# Reshaping an antibody against a dysferlin C2 domain

The target is a C2 domain of human dysferlin, a protein involved in muscle membrane repair. The site combines helical segments with neighboring loops and strands, and mixes acidic, basic and hydrophobic side chains.

Target sequence: KRSAPTSRKLLSDKPQDFQIRVQVIEGRQLPGVNIKPVVKVTAAGQTKRTRIHKGNSPLFNETLFFNLFDSPGELFDEPIFITVVDSRSLRTDALLGEFRMDVGTIYREPRHAYLRKWL

Starting antibody Fv: VH: QVQLVQSGAEVKKPGASVKVSCKASGYTFTDSKINWMRQAPGQGLEWMGWIYVDVEFTTYADKFQGRVTFTLDTSISTAYMELSRLRSDDTAVYYCARRLTKGPIRRALDIWGQGTLVTVSS VL: DVVMTQSPLSLPVTLGQPASISCRSSQSLVDRKGKNRLHWYLQKPGQSPQLLIYEASNRASGVPDRFSGSGSGTDFTLKISRVEAEDVGVYYCMQNLGGLSTFGQGTKLEIK

This is the structural model for those sequences.
């Protein structure tokens, strides 16, 4: 799973449009039996999810986009929550894993991207 | 025990520069944005800008753009403000204050330094 | 630029009586998460400013409950239910919506 905020040439701290992009590639050795894993990503006050898959090593290969309008100073504080759940048709989804990072952490990386990381 | 301690008072001539330090203790320095304010004698508070410590991102108020520079030395948990081409109307007490990046109080300036008097006179 | 206007600029008050300070902004201070980005500070004589109220209505740690903040959007009020001698000083409102911050002019509270 990865995320990459949109970069700018001359970044002022005035409010402007940004996009957070999270590519969910695959899961491996997720716990459980007969699970239907789904990845949920919460960023910019929005929660988006992948399609439902099957098995303990699903291939998602989906990209989730989050748009927001804010100043860079507020953007850097923005949390990105990534959770993997077992999507159950009759009950609340069961948590399989979770991860959190802030946009500022990504900004410090080259090209403002946190590429091809296992979480 | 959380505190910001600033460098001592300075007297400068017009045209010179001044660099004020702000040393943080009692908390994780990279969890903050350091704001700089000034207060001319008998006047109100004026915001000069801030620096996001972990990201090293700076914002300057338009009035000070081109004359002020914020820098950091994270190895000693210290922020610096340098104001150049000083004029007599830059005489003021200069304050640093922190804004946390997380926690319930994070949107406000919760801890302030003691202030640094900078006097600019010929 | 966001302009912050305080009133009154001078506030003489009798000990034990209530006090009220107004702060008005030239534009709404509600951020995209619904928070009012308006904070109140007290600068006692000879001291650095100290935080009283954050996000319009929340008291900072150690601030007596006789201090309260209210308001939303563009109009905000700081109230002191019973003024004490230690409340003397200059009160500032501050906005920090977006990337820039602005203080009000200050309200000097004095005991008469």
């Amino acid at each position: 799973k990865r995320s990459a905020p949109t970069s700018r040439k001359l970044l002022s701290d005035k409010p402007q449009d940004f996009q957070i992009r999270v590519q969910v590639i695959e899961g491996r050795q997720l716990p459980g039996v007969n699970i239907k894993p789904v990845v949920k990503v919460t960023a910019a006050g929005q929660t988006k999810r992948t399609r439902i898959h099957k098995g303990n090593s699903p291939l998602f290969n989906e990209t989730l986009f989050f748009n927001l309008f804010d100043s860079p100073g507020e953007l850097f504080d923005e949390p990105i929550f990534i959770t993997v759940v077992d999507s159950r048709s009759l009950r609340t989804d069961a948590l399989l894993g979770e991860f959190r990072m802030d946009v500022g952490t990504i900004y410090r990386e080259p090209r403002h991207a946190y590429l091809r990381k296992w979480l | 025990q959380v505190q910001l301690v600033q460098s001592g008072a300075e007297v400068k001539k017009p045209g010179a520069s001044v660099k004020v330090s702000c040393k943080a203790s009692g908390y994780t320095f990279t969890d903050s944005k350091i704001n700089w304010m000034r207060q001319a004698p008998g006047q109100g508070l004026e915001w000069m800008g801030w620096i996001y410590v972990d990201v090293e991102f700076t914002t300057y108020a338009d009035k000070f753009q081109g004359r002020v520079t914020f820098t950091l030395d994270t190895s000693i948990s210290t922020a610096y403000m340098e104001l150049s081409r000083l004029r007599s109307d830059d005489t003021a007490v200069y304050y640093c204050a922190r804004r946390l990046t997380k926690g319930p109080i994070r949107r406000a300036l919760d801890i302030w330094g003691q202030g640094t008097l900078v006097t600019v006179s010929s | 630029d966001v302009v912050m206007t305080q009133s009154p600029l001078s506030l003489p008050v009798t000990l034990g009586q209530p006090a009220s300070i107004s702060c008005r902004s030239s534009q709404s201070l509600v951020d995209r998460k619904g928070k009012n980005r308006l904070h109140w500070y007290l600068q006692k004589p000879g001291q650095s400013p100290q935080l009283l109220i954050y996000e319009a209505s929340n008291r900072a740690s150690g601030v007596p409950d006789r201090f309260s903040g209210s308001g939303s959007g563009t109009d905000f009020t700081l109230k002191i239910s019973r003024v004490e001698a230690e409340d003397v000083g200059v009160y500032y409102c501050m906005q920090n919506l977006g990337g820039l911050s602005t203080f009000g002019q200050g309200t000097k509270l004095e005991i008469k």

Binder residues are marked HC (heavy chain) or LC (light chain), and unmarked residues belong to the target. Numbering is sequential along each chain and follows no antibody scheme. All structures and outcomes here are computed; none comes from an experiment. Each candidate is compared with its parent, the best design so far.

## 1. HC Y52→H and HC K102→Y

HC Y52, in CDR-H2, rests against F76 and D77 and hydrogen-bonds to D77. HC K102, in CDR-H3, has no lasting target contact. What happens when they become histidine and tyrosine?

Result: The candidate ranks about the same, so the parent stays. HC H52 keeps the F76 contact and the hydrogen bond, while HC T101 takes over packing against D77, which may offset the smaller ring.

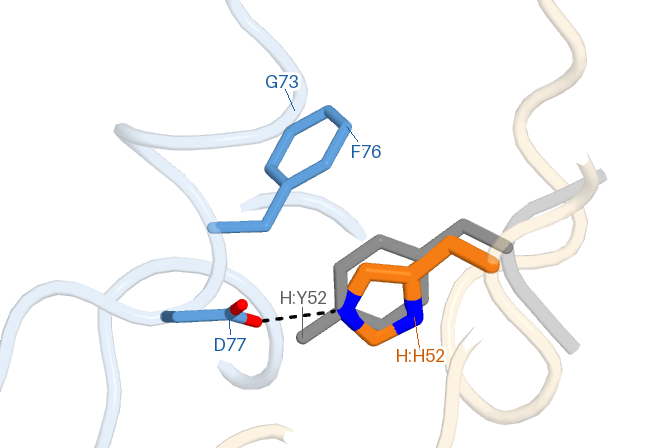
HC Y52→H beside G73, F76 and D77, with the old side chain gray, the new one orange and target residues blue. In every panel, a dashed line is a polar contact in that particular model; the discussion ignores those that don't recur across predictions.

## 2. HC D54→F and HC K102→Y

HC D54, in CDR-H2, lies against R108 and forms a salt bridge with it. How does an aromatic ring fare there, alongside tyrosine at the noncontacting HC 102?

Result: Predicted affinity is essentially unchanged, and neither change is kept. HC F54 meets T105 and R108, with a backbone hydrogen bond to R108. Elsewhere, HC F57 and HC T59 lose interactions with D13, so gains and losses may cancel.

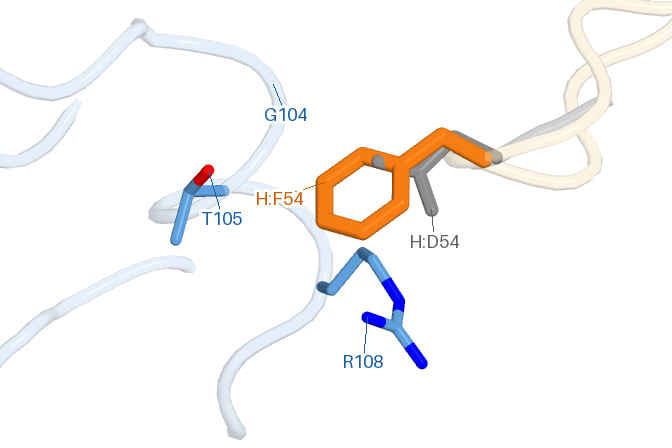
HC D54→F beside G104, T105 and R108.

## 3. HC D54→F

What if HC D54 gives up its R108 salt bridge for phenylalanine, with nothing else changed?

Result: Predicted affinity increases, and this becomes the parent. HC F54 makes the same contacts as in candidate 2, but the D13 interactions survive. Covering this helix with nonpolar surface probably offers more than an exposed charge pair. The comparison suggests that HC K102→Y masks the benefit indirectly.

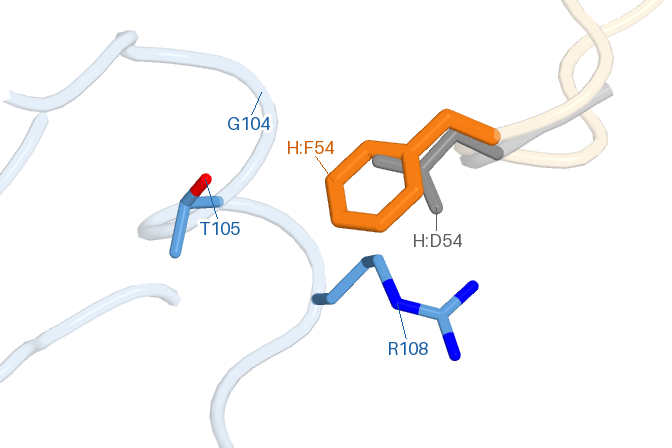
HC D54→F with G104, T105 and R108.

## 4. HC Y52→H and HC F57→V

HC F57, also in CDR-H2, nestles among L11, D13, P72 and F76, while HC Y52 contacts F76 and D77. What does shrinking both side chains do?

Result: The pair is predicted to destabilize the complex and is dropped. HC H52 still hydrogen-bonds to D77, but HC V57 reaches only F76. Valine may be too short for this patch, though the candidate does not separate the changes.

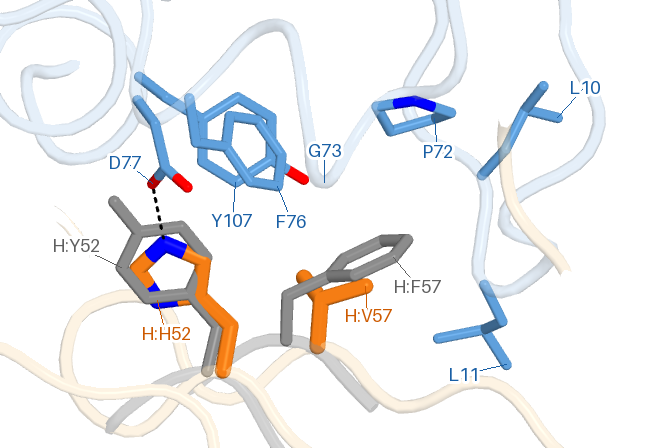
HC F57→V and HC Y52→H near L11, P72, F76 and D77.

## 5. HC K33→Q and HC Y52→K

HC K33, in CDR-H1, forms a salt bridge with D77 and hydrogen-bonds to the G73 backbone. What if the positive charge moves to HC 52, replacing the ring beside F76 and D77?

Result: The ranking holds steady, and the parent remains. HC Q33 makes no lasting contact, while HC K52 lies along G73 and F76 and pairs with D77. One lysine plausibly stands in for the other.

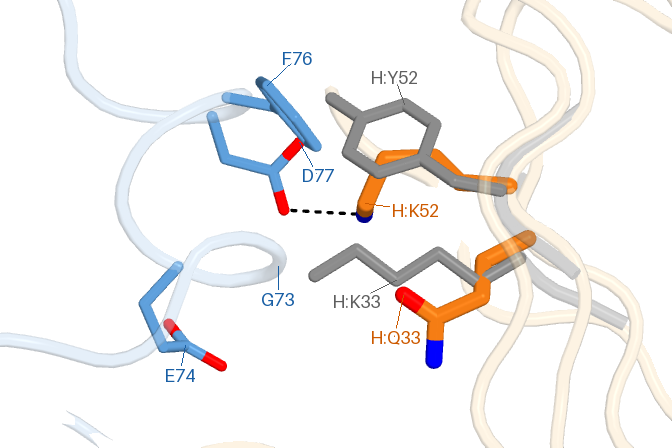
HC Y52→K and HC K33→Q near G73, F76 and D77.

## 6. HC Y52→R and HC F57→V

Arginine replaces the tyrosine touching F76 and D77, and valine replaces the ring spanning L11, D13, P72 and F76. How does this combination compare?

Result: By the model, it is far less likely to bind, and it is discarded. The antibody cannot be placed reliably on the target, so no contacts are available to explain the drop.

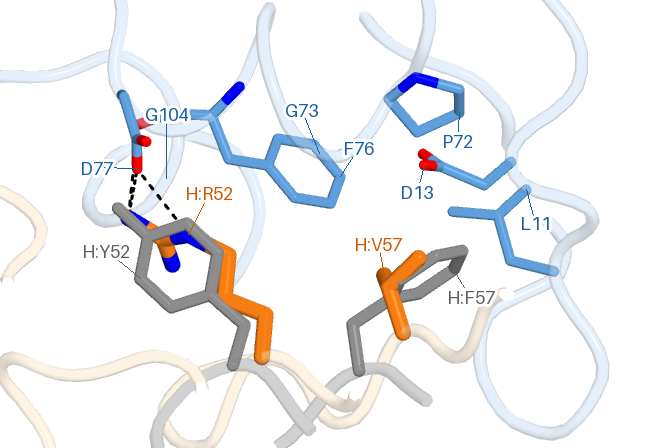
HC F57→V and HC Y52→R with L11, P72, F76 and D77.

## 7. HC T101→N and LC G99→R

HC T101, in CDR-H3, only grazes D77, and LC G99, in CDR-L3, just brushes D13 and S71. What comes of asparagine and arginine here?

Result: The candidate ranks level with the parent and is not adopted. HC N101 remains marginal, while LC R99 contacts K14 and forms a salt bridge with D13. The cost of ordering a flexible arginine, plus contacts lost elsewhere, may absorb the gain.

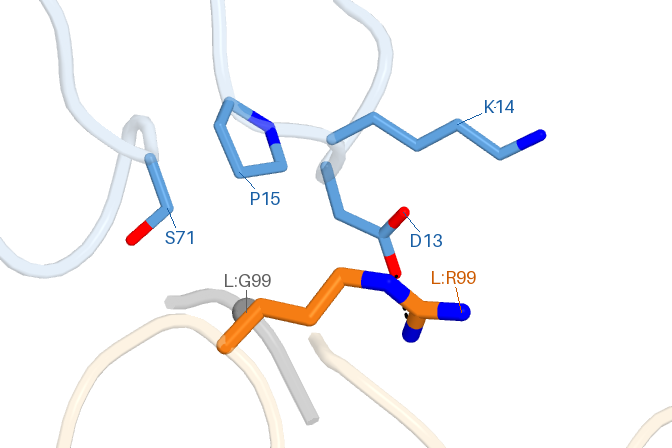
LC G99→R beside D13, K14, P15 and S71.

## 8. HC K33→N and HC E56→D

HC K33 engages G73 and D77, whereas HC E56, in CDR-H2, has no steady partner. What follows from neutralizing the first and shortening both?

Result: Little change in affinity is expected, and the parent stays. Neither new residue holds onto the target, but HC Y52, HC V55 and HC T101 gain packing. The lysine's salt bridge appears dispensable.

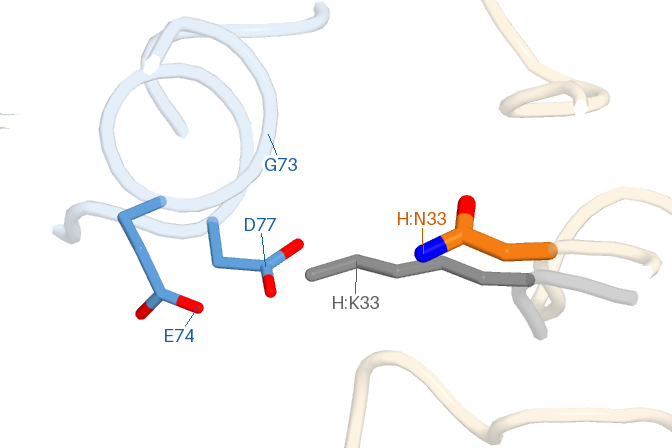
HC K33→N near G73, E74 and D77.

## 9. HC K33→R and LC R37→K

HC K33 pairs with D77, and LC R37, in CDR-L1, pairs with E74. Does it matter which basic residue sits at each position?

Result: The swap is expected to hurt and is rejected. Both salt bridges persist, and HC R107 adds others, yet packing against D77, D13 and L68 is lost elsewhere. Altered fit may be responsible, but the contacts give no clear explanation.

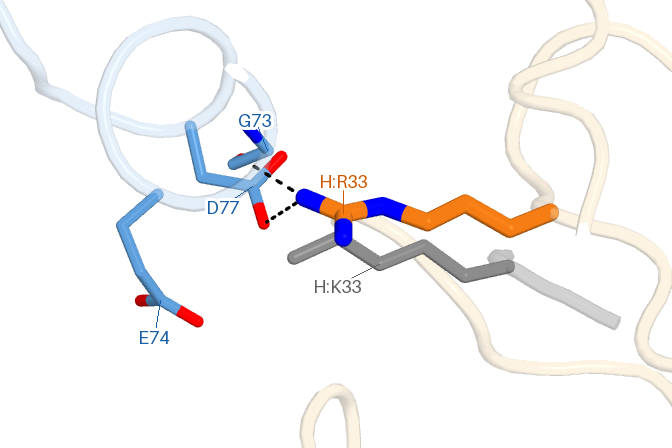
HC K33→R near G73, E74 and D77.

## 10. HC Y52→H and LC K33→H

HC Y52 contacts F76 and D77, while LC K33, in CDR-L1, forms a salt bridge with E78. What does histidine at both positions do?

Result: This candidate ranks better and becomes the parent. HC H52 touches F76 and hydrogen-bonds to D77, and LC H33 hydrogen-bonds to E78. Framework residue HC D62 also gains a salt bridge with K14. Compact hydrogen-bonding rings may suit these acids, although neither change is tested alone.

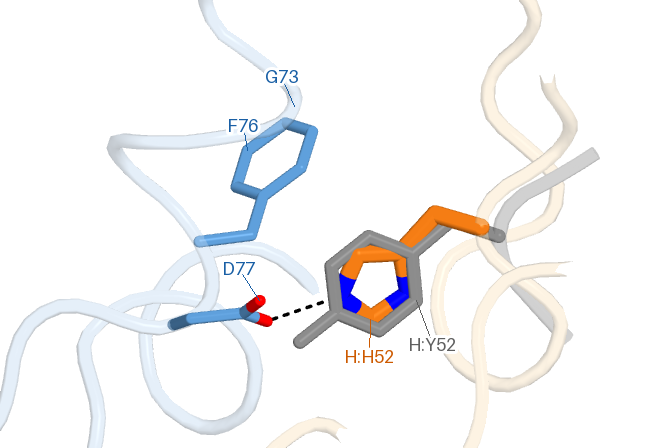
HC Y52→H beside G73, F76 and D77.

## 11. HC H52→R and HC F57→V

HC H52 now contacts F76 and D77, and HC F57 still covers L11, D13, P72 and F76. How do arginine and valine fare in this parent?

Result: Predicted affinity decreases, so the parent stands. HC R52 forms a salt bridge with D77, but HC V57 misses L11 and P72. The new charge pair apparently cannot make up for the lost packing.

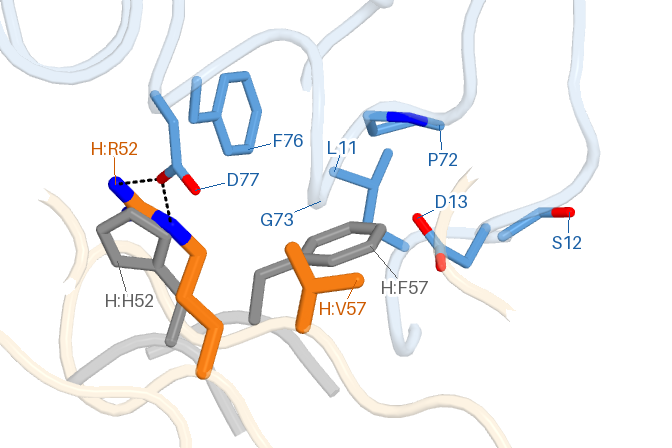
HC F57→V and HC H52→R near L11, D13, P72, F76 and D77.

## 12. HC K33→S and LC G98→N

HC K33 still reaches G73 and D77, and LC G98, in CDR-L3, hydrogen-bonds through its backbone to S71. What happens when one shrinks and the other gains a side chain?

Result: Together they are predicted to stabilize the complex, and both enter the parent. LC N98 keeps the S71 bond and adds a hydrogen bond to D70. HC S33 has no steady contact, but HC R99 picks up D77. The gain may reflect a new polar contact while D77 stays paired, with no way to credit either change alone.

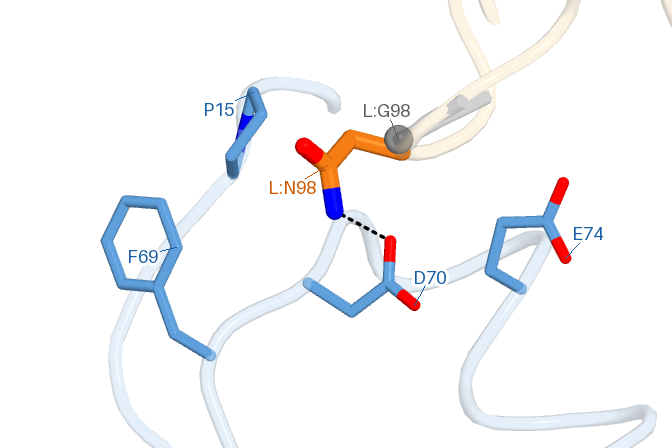
LC G98→N near P15, F69, D70 and E74.

## 13. HC F57→V

HC F57 retains its contacts with L11, D13, P72 and F76. What does valine do as the sole change?

Result: The candidate ranks worse, and phenylalanine stays. HC V57 touches L10 and F76 but gives up the ring's other contacts. This isolates the penalty and supports the inference that the patch needs a broad hydrophobic side chain.

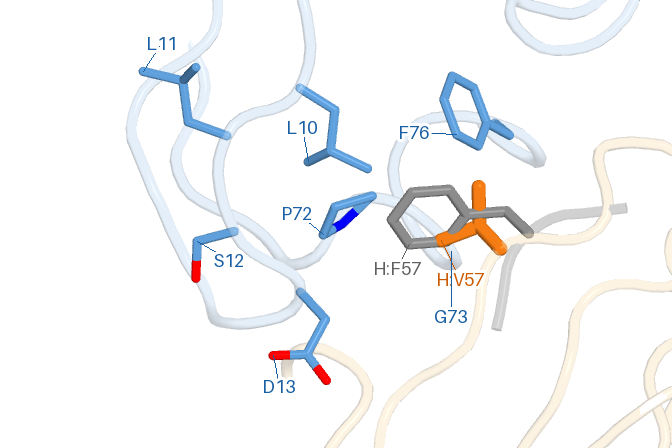
HC F57→V among L10, L11, D13, P72 and F76.

## 14. HC F54→L

In this parent, HC F54 lies against G104 and R108, with a backbone hydrogen bond to R108. How does leucine compare?

Result: Predicted affinity is about equal, and the parent is retained. HC L54 loses G104 but preserves both kinds of contact with R108, suggesting that nonpolar bulk matters more here than aromaticity.

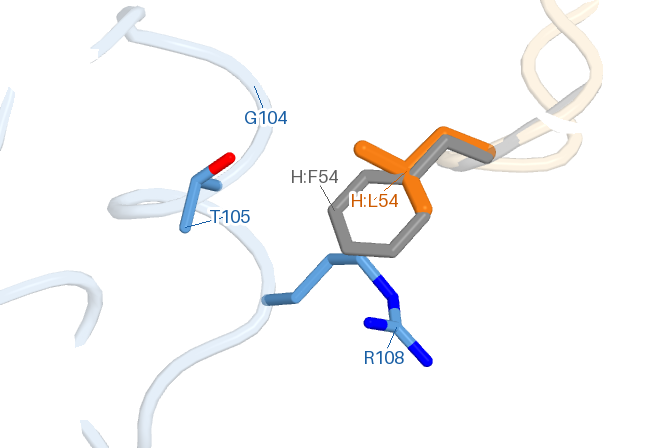
HC F54→L beside G104, T105 and R108.

## The best design and what the target favors

Candidate 12 is the best overall, carrying HC K33→S, HC Y52→H, HC D54→F, LC K33→H and LC G98→N. It ranks far better than the start, though its predicted interface is only moderately confident.

Final sequence: VH: QVQLVQSGAEVKKPGASVKVSCKASGYTFTDSSINWMRQAPGQGLEWMGWIHVFVEFTTYADKFQGRVTFTLDTSISTAYMELSRLRSDDTAVYYCARRLTKGPIRRALDIWGQGTLVTVSS VL: DVVMTQSPLSLPVTLGQPASISCRSSQSLVDRHGKNRLHWYLQKPGQSPQLLIYEASNRASGVPDRFSGSGSGTDFTLKISRVEAEDVGVYYCMQNLNGLSTFGQGTKLEIK

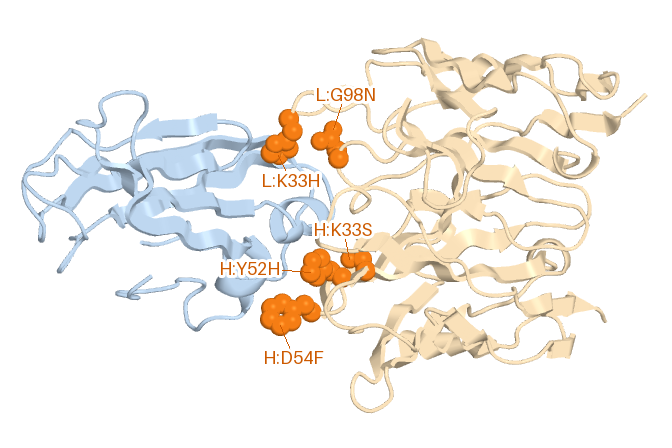
The final complex, with the target pale blue, the binder pale orange and side chains that differ from the start as orange spheres.

The predictions favor a hydrophobic CDR-H2 face: phenylalanine at HC 57 against L11, P72 and F76, and phenylalanine or leucine at HC 54 against R108. HC W50 and HC V55 add packing, though neither is varied. At HC 52, they favor a side chain such as histidine that touches F76 while offering D77 a polar partner.

Around that face, the modelled interface meets D70, E74, D77 and E78 with arginines at HC 99, LC 32 and LC 37, plus hydrogen bonds from LC H33 and LC N98. HC 33 can be small and neutral.

The predictions argue against valine at HC 57, alone or with changes at HC 52, and against combining HC K33→R with LC R37→K. They favor preserving close packing over simply adding salt bridges.